# Reshaping an antibody against a ribosomal subunit interface protein

A helical surface that mixes acidic side chains with exposed hydrocarbon asks two things of an antibody: cover the greasy patches, and avoid burying charges without partners. That is the problem posed by this site on the ribosomal subunit interface protein of Anatilimnocola, whose sequence here may represent a single domain.

Target sequence: MLIQVNTDNHIEGKTSLQDWVRNEVDSSLGRFQPQLTRVEVFLSDVNSHKKSEVDKQCTVEARWSGLDPIAVTKNSPTVEEALAAALDSMIITLDSRIEKLRDAKRHSSMGSGGAEI

Starting antibody Fv: VH: DVQLQESGPSLVKPSQTLSLTCSVTGDSITILGWSWIRKFPGNRLEYMGYVSDTGSTYYNPSLKSRISITRDTSKNQYYLDLNSVTTEDTATYYCANYSLSYWGQGTLVTVSA VL: DIVLTQSPATLSVTPGNSVSLSCRASQSVSIRLHWYQQKSHESPRLLIKFASSLMSGIPSRFSGSGSGTDFTLSINSVETEDFGMYFCQQDSNWPLTFGGGTKLEIK

The predicted pose of the binder on its target:
């Protein structure tokens, strides 16, 4: 699985941050291979206000073989919490996609509707 | 590689403040957050709290009136202060990174008259 | 707080046999359940992250399974260096919590 980490101008994209993000993504989303082929993580600091504001943003974009990409975005006071929240939402979304595909195949009918966020 | 080492007194008297230092090497404490954990006699582990990359602090509600976590970025160190200790605060204290994948060796602190 | 209940509290095993350790959460933690080993006079060592992801350098005889509330750590063909304490830990909800531990000891 290819994992790419992108940071904006306000977050220093040091190797230790990138390695940590790659490890978190691989250990949490690796179970969705081989269908999950690429994950892109975008980290930004929307406002550099300390402590009382939700100012870290994490977007996780997952590319699934043969289907449209899924993206989730979460905001939190810290990078760690933003990534954790985004990965939690992505796991739920990917699990739901798998279940809808299995249900559609099992019932031989139009599956119940649209993507969950 | 990242290494963490706890230091501080091994004996603290009741009602005093327990103060510990974690020295971090191999990574900057300003990139990600850092934690304090303790293990009581009888093998019960308690997550105490952490300090973020920006210096914001998050404490276990069970300790929030007594705990303070601070840092000195120029020394690449962060600190635990636990106020008004009792014998029930006797434990091995660990520093660790946020994801709890790197741990210090631990330091036993005994609270006794 | 999310309570993690580990069972059994103590597990006696002859080296070469396989074992399973249980961790039950008081509410769903999804896959945010991690396993640690702690031997005497050592720091906790992360074995498995996100229920089933084996950490680098951990022997392949260790495996994890489960999601939601019920989780299992399995050790295939226990070796003498595996004896010690095993803890589960969740980071789904603040504050982070640990299970009470399972002591793995020689029979």
């Amino acid at each position: 699985m290819l994992i790419q980490v992108n940071t904006d101008n306000h977050i220093e994209g040091k190797t230790s941050l990138q390695d940590w993000v790659r490890n978190e993504v691989d250990s949490s989303l690796g179970r969705f291979q081989p269908q999950l082929t690429r994950v892109e993580v975008f980290l930004s600091d929307v406002n550099s206000h300390k402590k009382s504001e939700v100012d870290k943003q994490c977007t996780v974009e997952a590319r699934w073989s043969g289907l449209d990409p899924i993206a989730v975005t979460k905001n939190s006071p810290t990078v760690e919490e933003a990534l954790a929240a985004a990965l939690d939402s992505m796991i739920i979304t990917l699990d739901s996609r798998i279940e809808k595909l299995r249900d559609a195949k099992r019932h031989s009918s139009m599956g119940s509707g649209g993507a969950e966020i | 590689d990242v290494q963490l080492q706890e230091s501080g007194p091994s004996l603290v008297k009741p009602s005093q403040t327990l103060s510990l230092t974690c020295s971090v090497t191999g990574d900057s404490i300003t990139i990600l957050g850092w934690s304090w954990i303790r293990k009581f006699p009888g093998n019960r582990l308690e997550y105490m709290g952490y300090v973020s990359d920006t210096g914001s602090t998050y404490y276990n509600p069970s300790l929030k009136s007594r705990i303070s976590i601070t840092r000195d970025t120029s020394k690449n160190q962060y600190y635990l202060d636990l106020n008004s200790v009792t014998t029930e605060d006797t434990a091995t204290y660990y520093c660790a990174n946020y994801s709890l994948s790197y741990w210090g060796q631990g330091t036993l602190v005994t609270v006794s008259a | 707080d999310i309570v993690l209940t580990q069972s059994p509290a103590t597990l006696s095993v002859t080296p070469g046999n396989s074992v399973s350790l249980s961790c039950r959460a008081s509410q769903s933690v999804s896959i945010r359940l991690h396993w640690y080993q702690q031997k005497s006079h050592e720091s906790p060592r992360l074995l498995i992250k996100f229920a089933s992801s084996l950490m680098s350098g951990i022997p392949s005889r260790f495996s994890g399974s489960g999601s939601g509330t019920d989780f299992t750590l399995s050790i295939n063909s226990v070796e003498t260096e595996d004896f010690g304490m095993y803890f589960c830990q969740q980071d789904s909800n603040w504050p982070l919590t640990f299970g009470g531990g399972t002591k793995l000891e020689i029979k």

All structures and binding outcomes here are computational estimates, and none has been measured. Numbering is sequential along each chain, and antibody residues are labelled heavy or light.

At the start, the heavy chain meets target K14, S16, L17, W20, T78 and E80. The light chain lies across two helices, one bearing target E24, S27, S28 and R31, the other A84, D88 and I91. Each design is built on the current lead and compared with it, beginning with this antibody.

## Light S30L

Light S30L is expected to improve binding. The serine in CDR-L1 only grazes target I91, whereas leucine rests against target D88. The larger nonpolar side chain probably covers more of the helix, outweighing a lost hydrogen bond between light S52 and target R31. This design becomes the current lead.

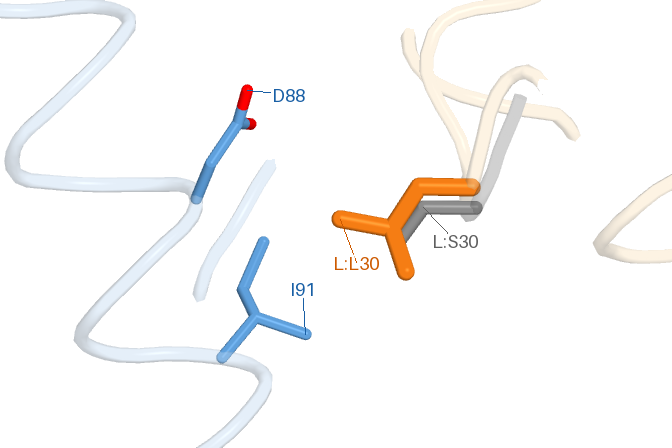
Light S30L beside target D88 and I91, with the old side chain gray, the new one orange and target residues blue. Each close-up shows one of several predicted models, with close polar atoms joined by dashes; only those that persist from model to model count as bonds in the text.

## Heavy D53E/light S52N

Once heavy D53E/light S52N is introduced, the antibody becomes a tighter binder in the model. In CDR-H2, the longer glutamate hydrogen-bonds to the backbone of target V79, though its charge remains near target E80. In CDR-L2, asparagine restores the hydrogen bond to target R31. Either could explain the gain, and both carry forward.

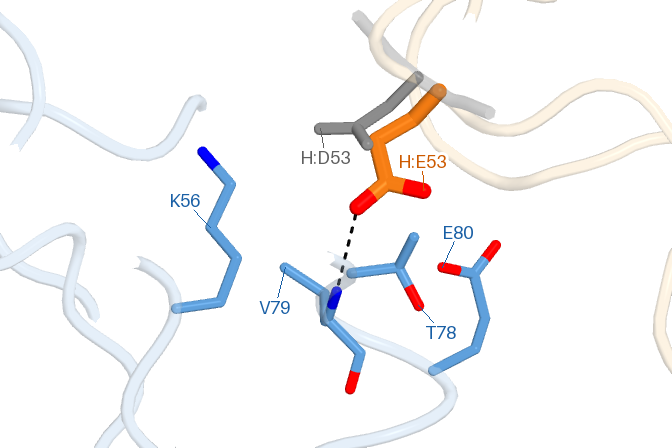
Heavy D53E with target K56, T78, V79 and E80.

## Light R32G

For binding to the target, light R32G is predicted to be very harmful. This CDR-L1 arginine forms a salt bridge with target D88, hydrogen-bonds to the backbone of target A84 and lies against both. Glycine has no side chain to do this, and the complex cannot be placed reliably. The arginine stays.

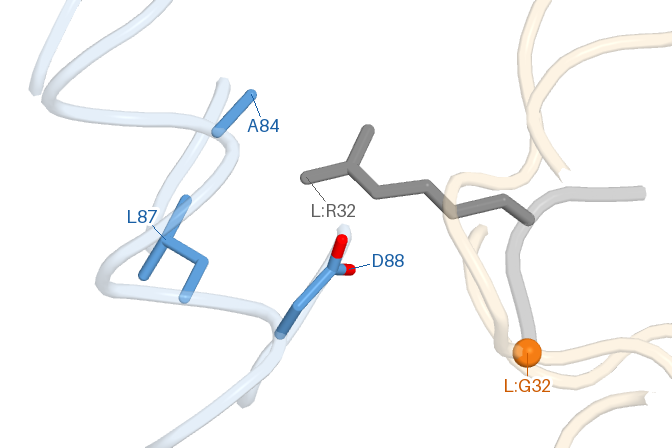
Light R32G with target A84, L87 and D88.

## Light L30H

If light L30H is engineered into the current lead, the target is expected to find it a looser partner. Leucine here nestles against target D88, I91 and I92, while histidine keeps no consistent contact. A flat, polar ring seems less suited to the isoleucines, so leucine remains.

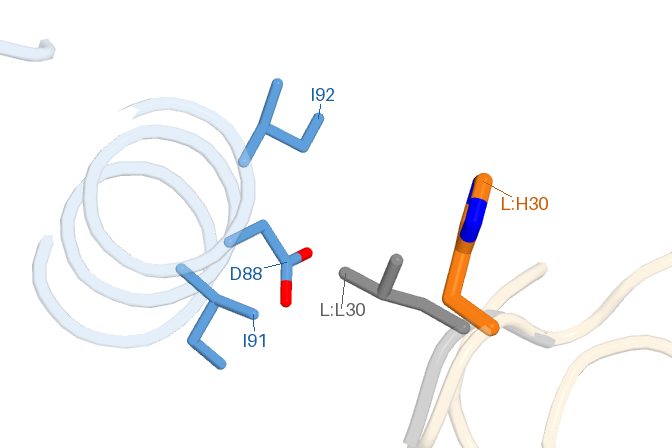
Light L30H with target D88, I91 and I92.

## Heavy Y98D/light K49N

The heavy Y98D/light K49N variant loses much of its predicted affinity, and its placement is uncertain. Aspartate would put a negative charge where the CDR-H3 tyrosine leans on target E80. Asparagine removes the salt bridge from framework residue light K49 to target E24. Both swaps plausibly hurt, and neither is kept.

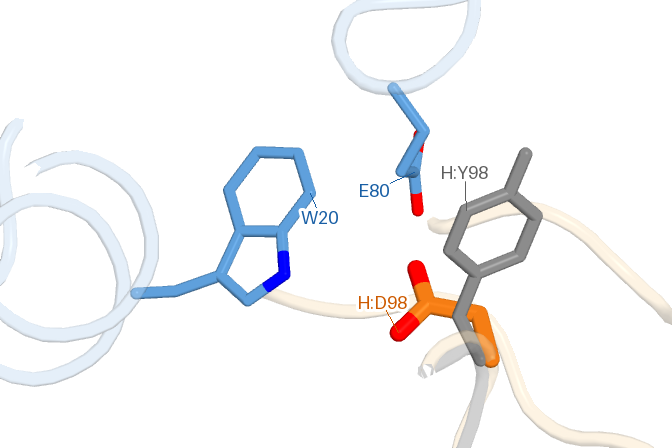
Heavy Y98D near target W20 and E80, with the variant laid onto the earlier design's pose.

## Heavy D27K/heavy Y58V/light L30H

Against this target, heavy D27K/heavy Y58V/light L30H is modelled as a far worse binder than the current lead. No dependable pose emerges. The swaps replace the aspartate that hydrogen-bonds to target S16, the ring against target T78 and the leucine beside target I91 and I92. Only light L30H has been shown to be unfavorable alone.

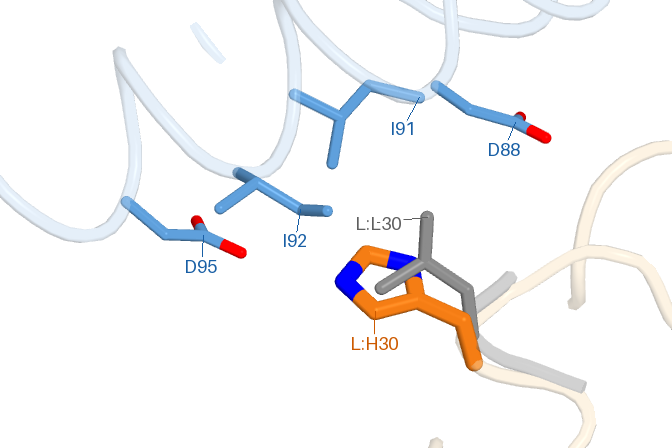
Light L30H near target D88, I91, I92 and D95, superimposed on the earlier design's pose.

## Heavy D27S/light L30R/light R32L

Heavy D27S/light L30R/light R32L is expected to weaken binding sharply. The model finds no convincing arrangement. Leucine cannot maintain the salt bridge from light R32 to target D88, and an arginine at light 30, replacing a nonpolar contact, apparently cannot compensate. Changing heavy D27, the partner of target S16, may add to the loss.

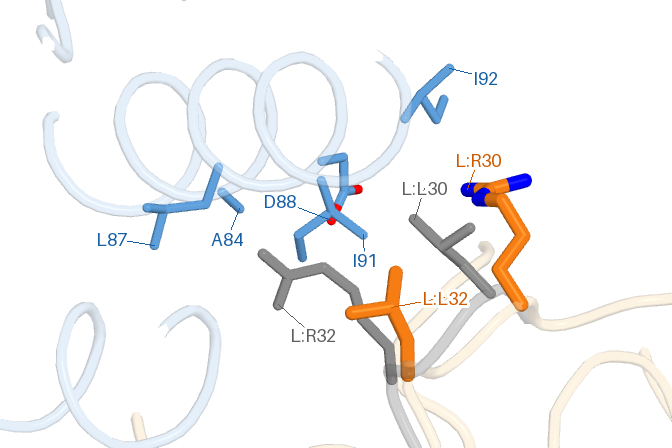
Light R32L/L30R near target A84, L87, D88, I91 and I92, laid onto the earlier design's pose.

## Heavy I31L/E53D/Y98F

With heavy I31L/E53D/Y98F in place, the antibody becomes a much weaker predicted binder. In CDR-H1, isoleucine touches target E12, K14 and L17, but leucine keeps only K14. Aspartate loses the bond to the target V79 backbone and remains near E80, which phenylalanine still contacts. These conservative swaps cannot be blamed separately, and all are discarded.

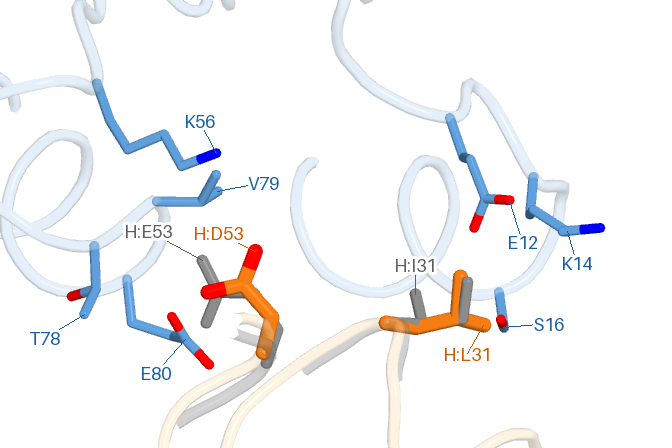
Heavy I31L/E53D with target E12, K14, S16, K56, T78, V79 and E80.

## Heavy Y58H/light I31R

The computed effect of heavy Y58H/light I31R on binding is severely harmful. Histidine gives up target T78 and merely brushes E81. Light I31 fits among target S28, R31 and I91, but arginine there brings its positive charge against target R31. Repulsion may explain why light F50 and N52 also lose their hydrogen bonds to that residue, and light F50 its contact with target E24.

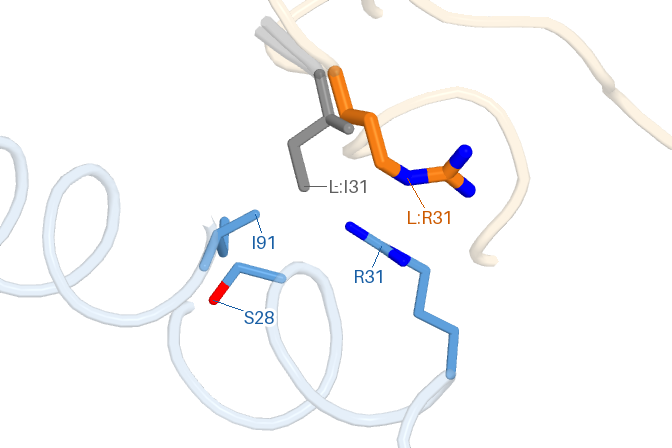
Light I31R with target S28, R31 and I91.

## Heavy E53D/heavy Y98Q/light W94Y

If heavy E53D/heavy Y98Q/light W94Y is built in, the target is predicted to find the antibody a tighter partner. Aspartate now forms a salt bridge with target K56, without the close approach to E80. Glutamine still lies against target E80 and adds a hydrogen bond to T78. In CDR-L3, tyrosine reaches target E81, where tryptophan had no lasting contact.

Nearby, heavy L32 picks up target V79, while heavy Y50 takes over target T78 from heavy Y58 and hydrogen-bonds to target E81. Heavy E53D also appeared in a poor design, so its value may depend on its neighbors. The whole set enters the current lead.

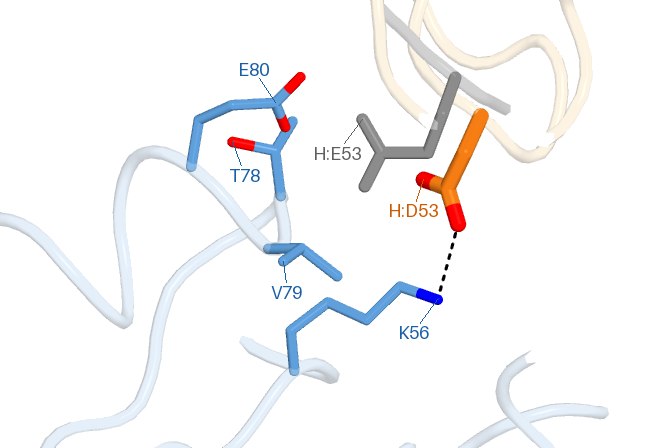
Heavy E53D with target K56, T78, V79 and E80.

## Light R32K

The light R32K variant suffers a large drop in predicted affinity. Lysine preserves the charge, yet no reliable pose results. Arginine's broad guanidinium group is probably needed to engage target D88 and the A84 backbone together, so arginine stays.

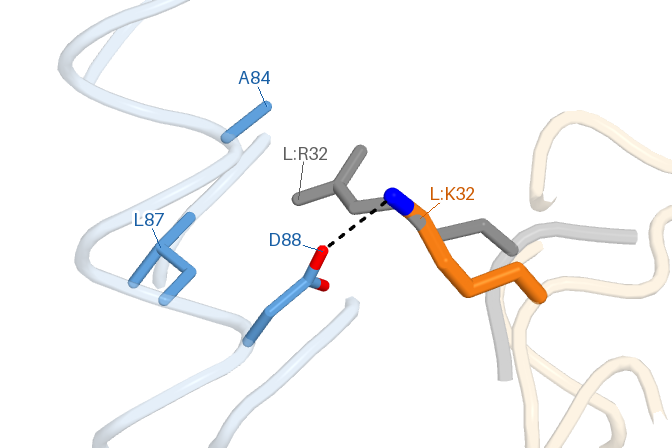
Light R32K with target A84, L87 and D88.

## Heavy L32E/light Y94V

Heavy L32E/light Y94V is computed to bind far less well than the current lead. Its position on the target is unresolved. Heavy L32 sits among target L17, W20, V79 and E80, where glutamate would likely bury a charge beside another acid. Valine also removes the ring against target E81.

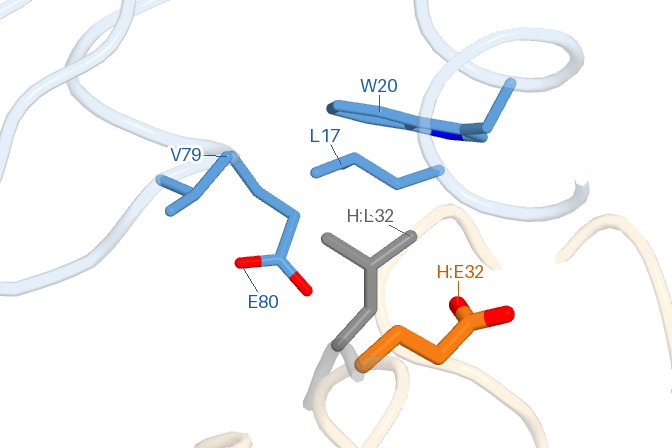
Heavy L32E near target L17, W20, V79 and E80, superimposed on the earlier design's pose.

## Heavy Q98Y/S101D

Heavy Q98Y/S101D is expected to weaken binding greatly. Tyrosine still meets target E80 but lacks the hydrogen bond to T78, and neither residue at heavy 101 holds a contact. Heavy D53 again approaches target E80, heavy L32 leaves target V79, and heavy Y50 and light Y94 no longer lie against target E81. Glutamine may help organize this region, although the added acid could also matter.

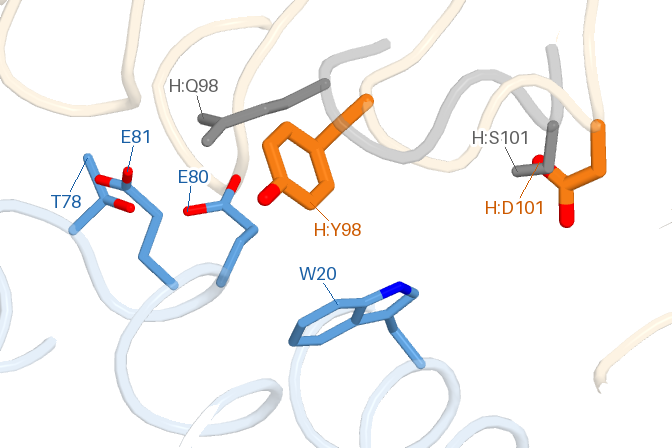
Heavy Q98Y/S101D with target W20, T78, E80 and E81.

## Heavy Y50D/light F50Y

Once heavy Y50D/light F50Y is introduced, modelled binding becomes much weaker. No trustworthy pose remains. Aspartate would face target E81 with like charge and without the ring that covers target T78. Light F50 lies along target E24, S27 and S28, with a backbone hydrogen bond to R31. Whether it tolerates an added hydroxyl alone is unknown.

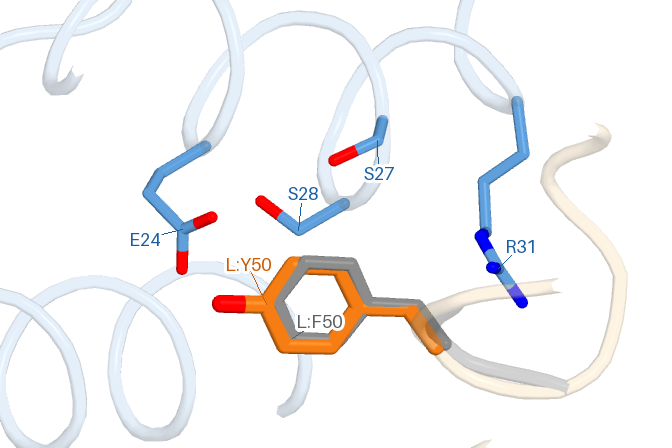
Light F50Y near target E24, S27, S28 and R31, laid onto the earlier design's pose.

## Heavy Q98F/heavy L100F/light I31S

For binding, heavy Q98F/heavy L100F/light I31S is predicted to be very damaging, and the complex is poorly defined. Phenylalanine cannot supply glutamine's hydrogen bond to target T78, and serine likely leaves a gap among target S28, R31 and I91. Heavy L100 has no stable target contact, so contacts cannot explain its part.

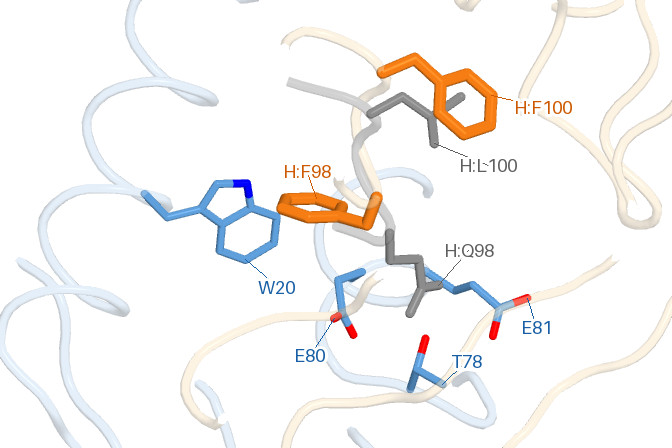
Heavy Q98F/L100F with target W20, T78, E80 and E81.

## Heavy S56V/light Y94G

Given heavy S56V/light Y94G, the target is expected to find the antibody a far looser partner. Heavy 56 has no regular contact either way, while glycine abandons target E81. Heavy S52 gains target T78, but heavy Q98 loses its hydrogen bond there. Heavy L32 and Y50 loosen against target V79 and E81, and heavy D53 nears target E80. The light-chain ring may therefore support the heavy-chain contacts.

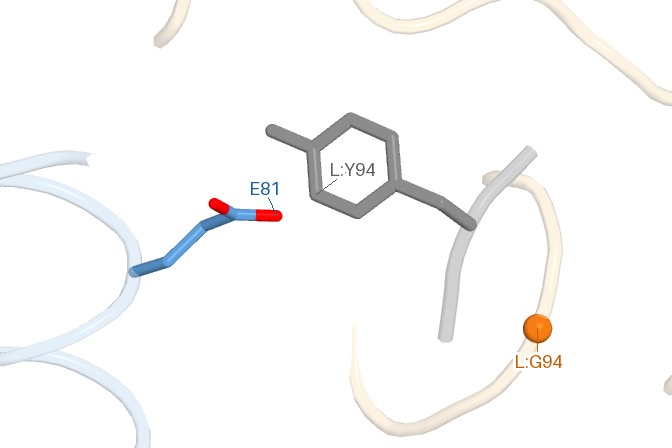
Light Y94G with target E81.

## Heavy T30Y/light N52Q

The heavy T30Y/light N52Q variant loses substantial affinity in the prediction. Threonine skims target E12, but tyrosine finds no partner, and glutamine drops the hydrogen bond to target R31. Heavy D27 loses target S16, and heavy I31 loses target E12 and K14, suggesting a displaced CDR-H1. A new bond from light S53 to the target S27 backbone does not appear to compensate, and the current lead stands.

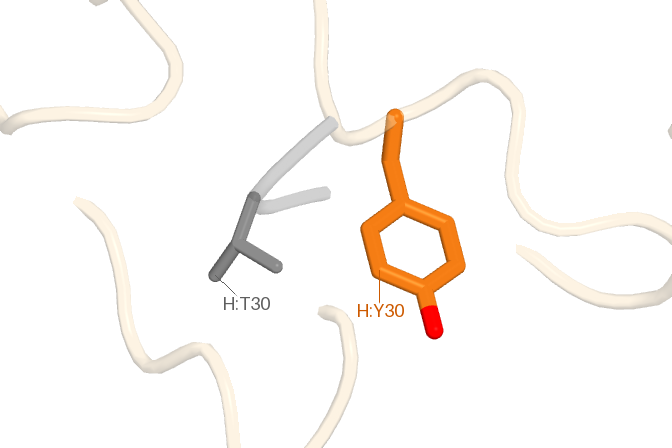
Heavy T30Y, with the old binder laid onto the new pose and no target residue close enough to draw.

## The resulting antibody

The best design overall carries heavy Y98Q and light S30L/S52N/W94Y, with heavy 53 back at its original aspartate. It is predicted to bind far better than the starting antibody, with a confidently modelled interface.

Final sequence: VH: DVQLQESGPSLVKPSQTLSLTCSVTGDSITILGWSWIRKFPGNRLEYMGYVSDTGSTYYNPSLKSRISITRDTSKNQYYLDLNSVTTEDTATYYCANQSLSYWGQGTLVTVSA VL: DIVLTQSPATLSVTPGNSVSLSCRASQSVLIRLHWYQQKSHESPRLLIKFANSLMSGIPSRFSGSGSGTDFTLSINSVETEDFGMYFCQQDSNYPLTFGGGTKLEIK

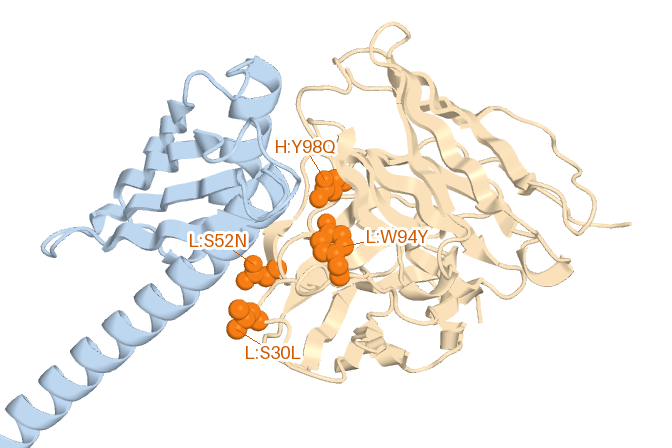
The whole final complex, with the target pale blue, the binder pale orange and side chains that differ from the start as orange spheres.

## What this target wants

The predictions most clearly favor arginine at light 32, facing target A84 and D88, and leucine at light 30 against the same helix. Both rest on single swaps, and even lysine is a poor substitute for that arginine.

The remaining preferences are inferred from combined swaps and contacts. Around target T78, E80 and E81, the models favor neutral hydrogen-bonding side chains, namely heavy Q98, heavy Y50 and light Y94, with heavy D53 paired to target K56. Branched nonpolar residues suit heavy 31 and 32, near target L17, and light 31, near target I91. Light K49 answers target E24, light F50 and N52 hold target R31, and heavy D27 bonds to target S16.

The predictions argue against new acids facing target E80 or E81, positive charge against target R31, and shrinking side chains that cover the helices. Even swaps between similar residues deserve caution at this site.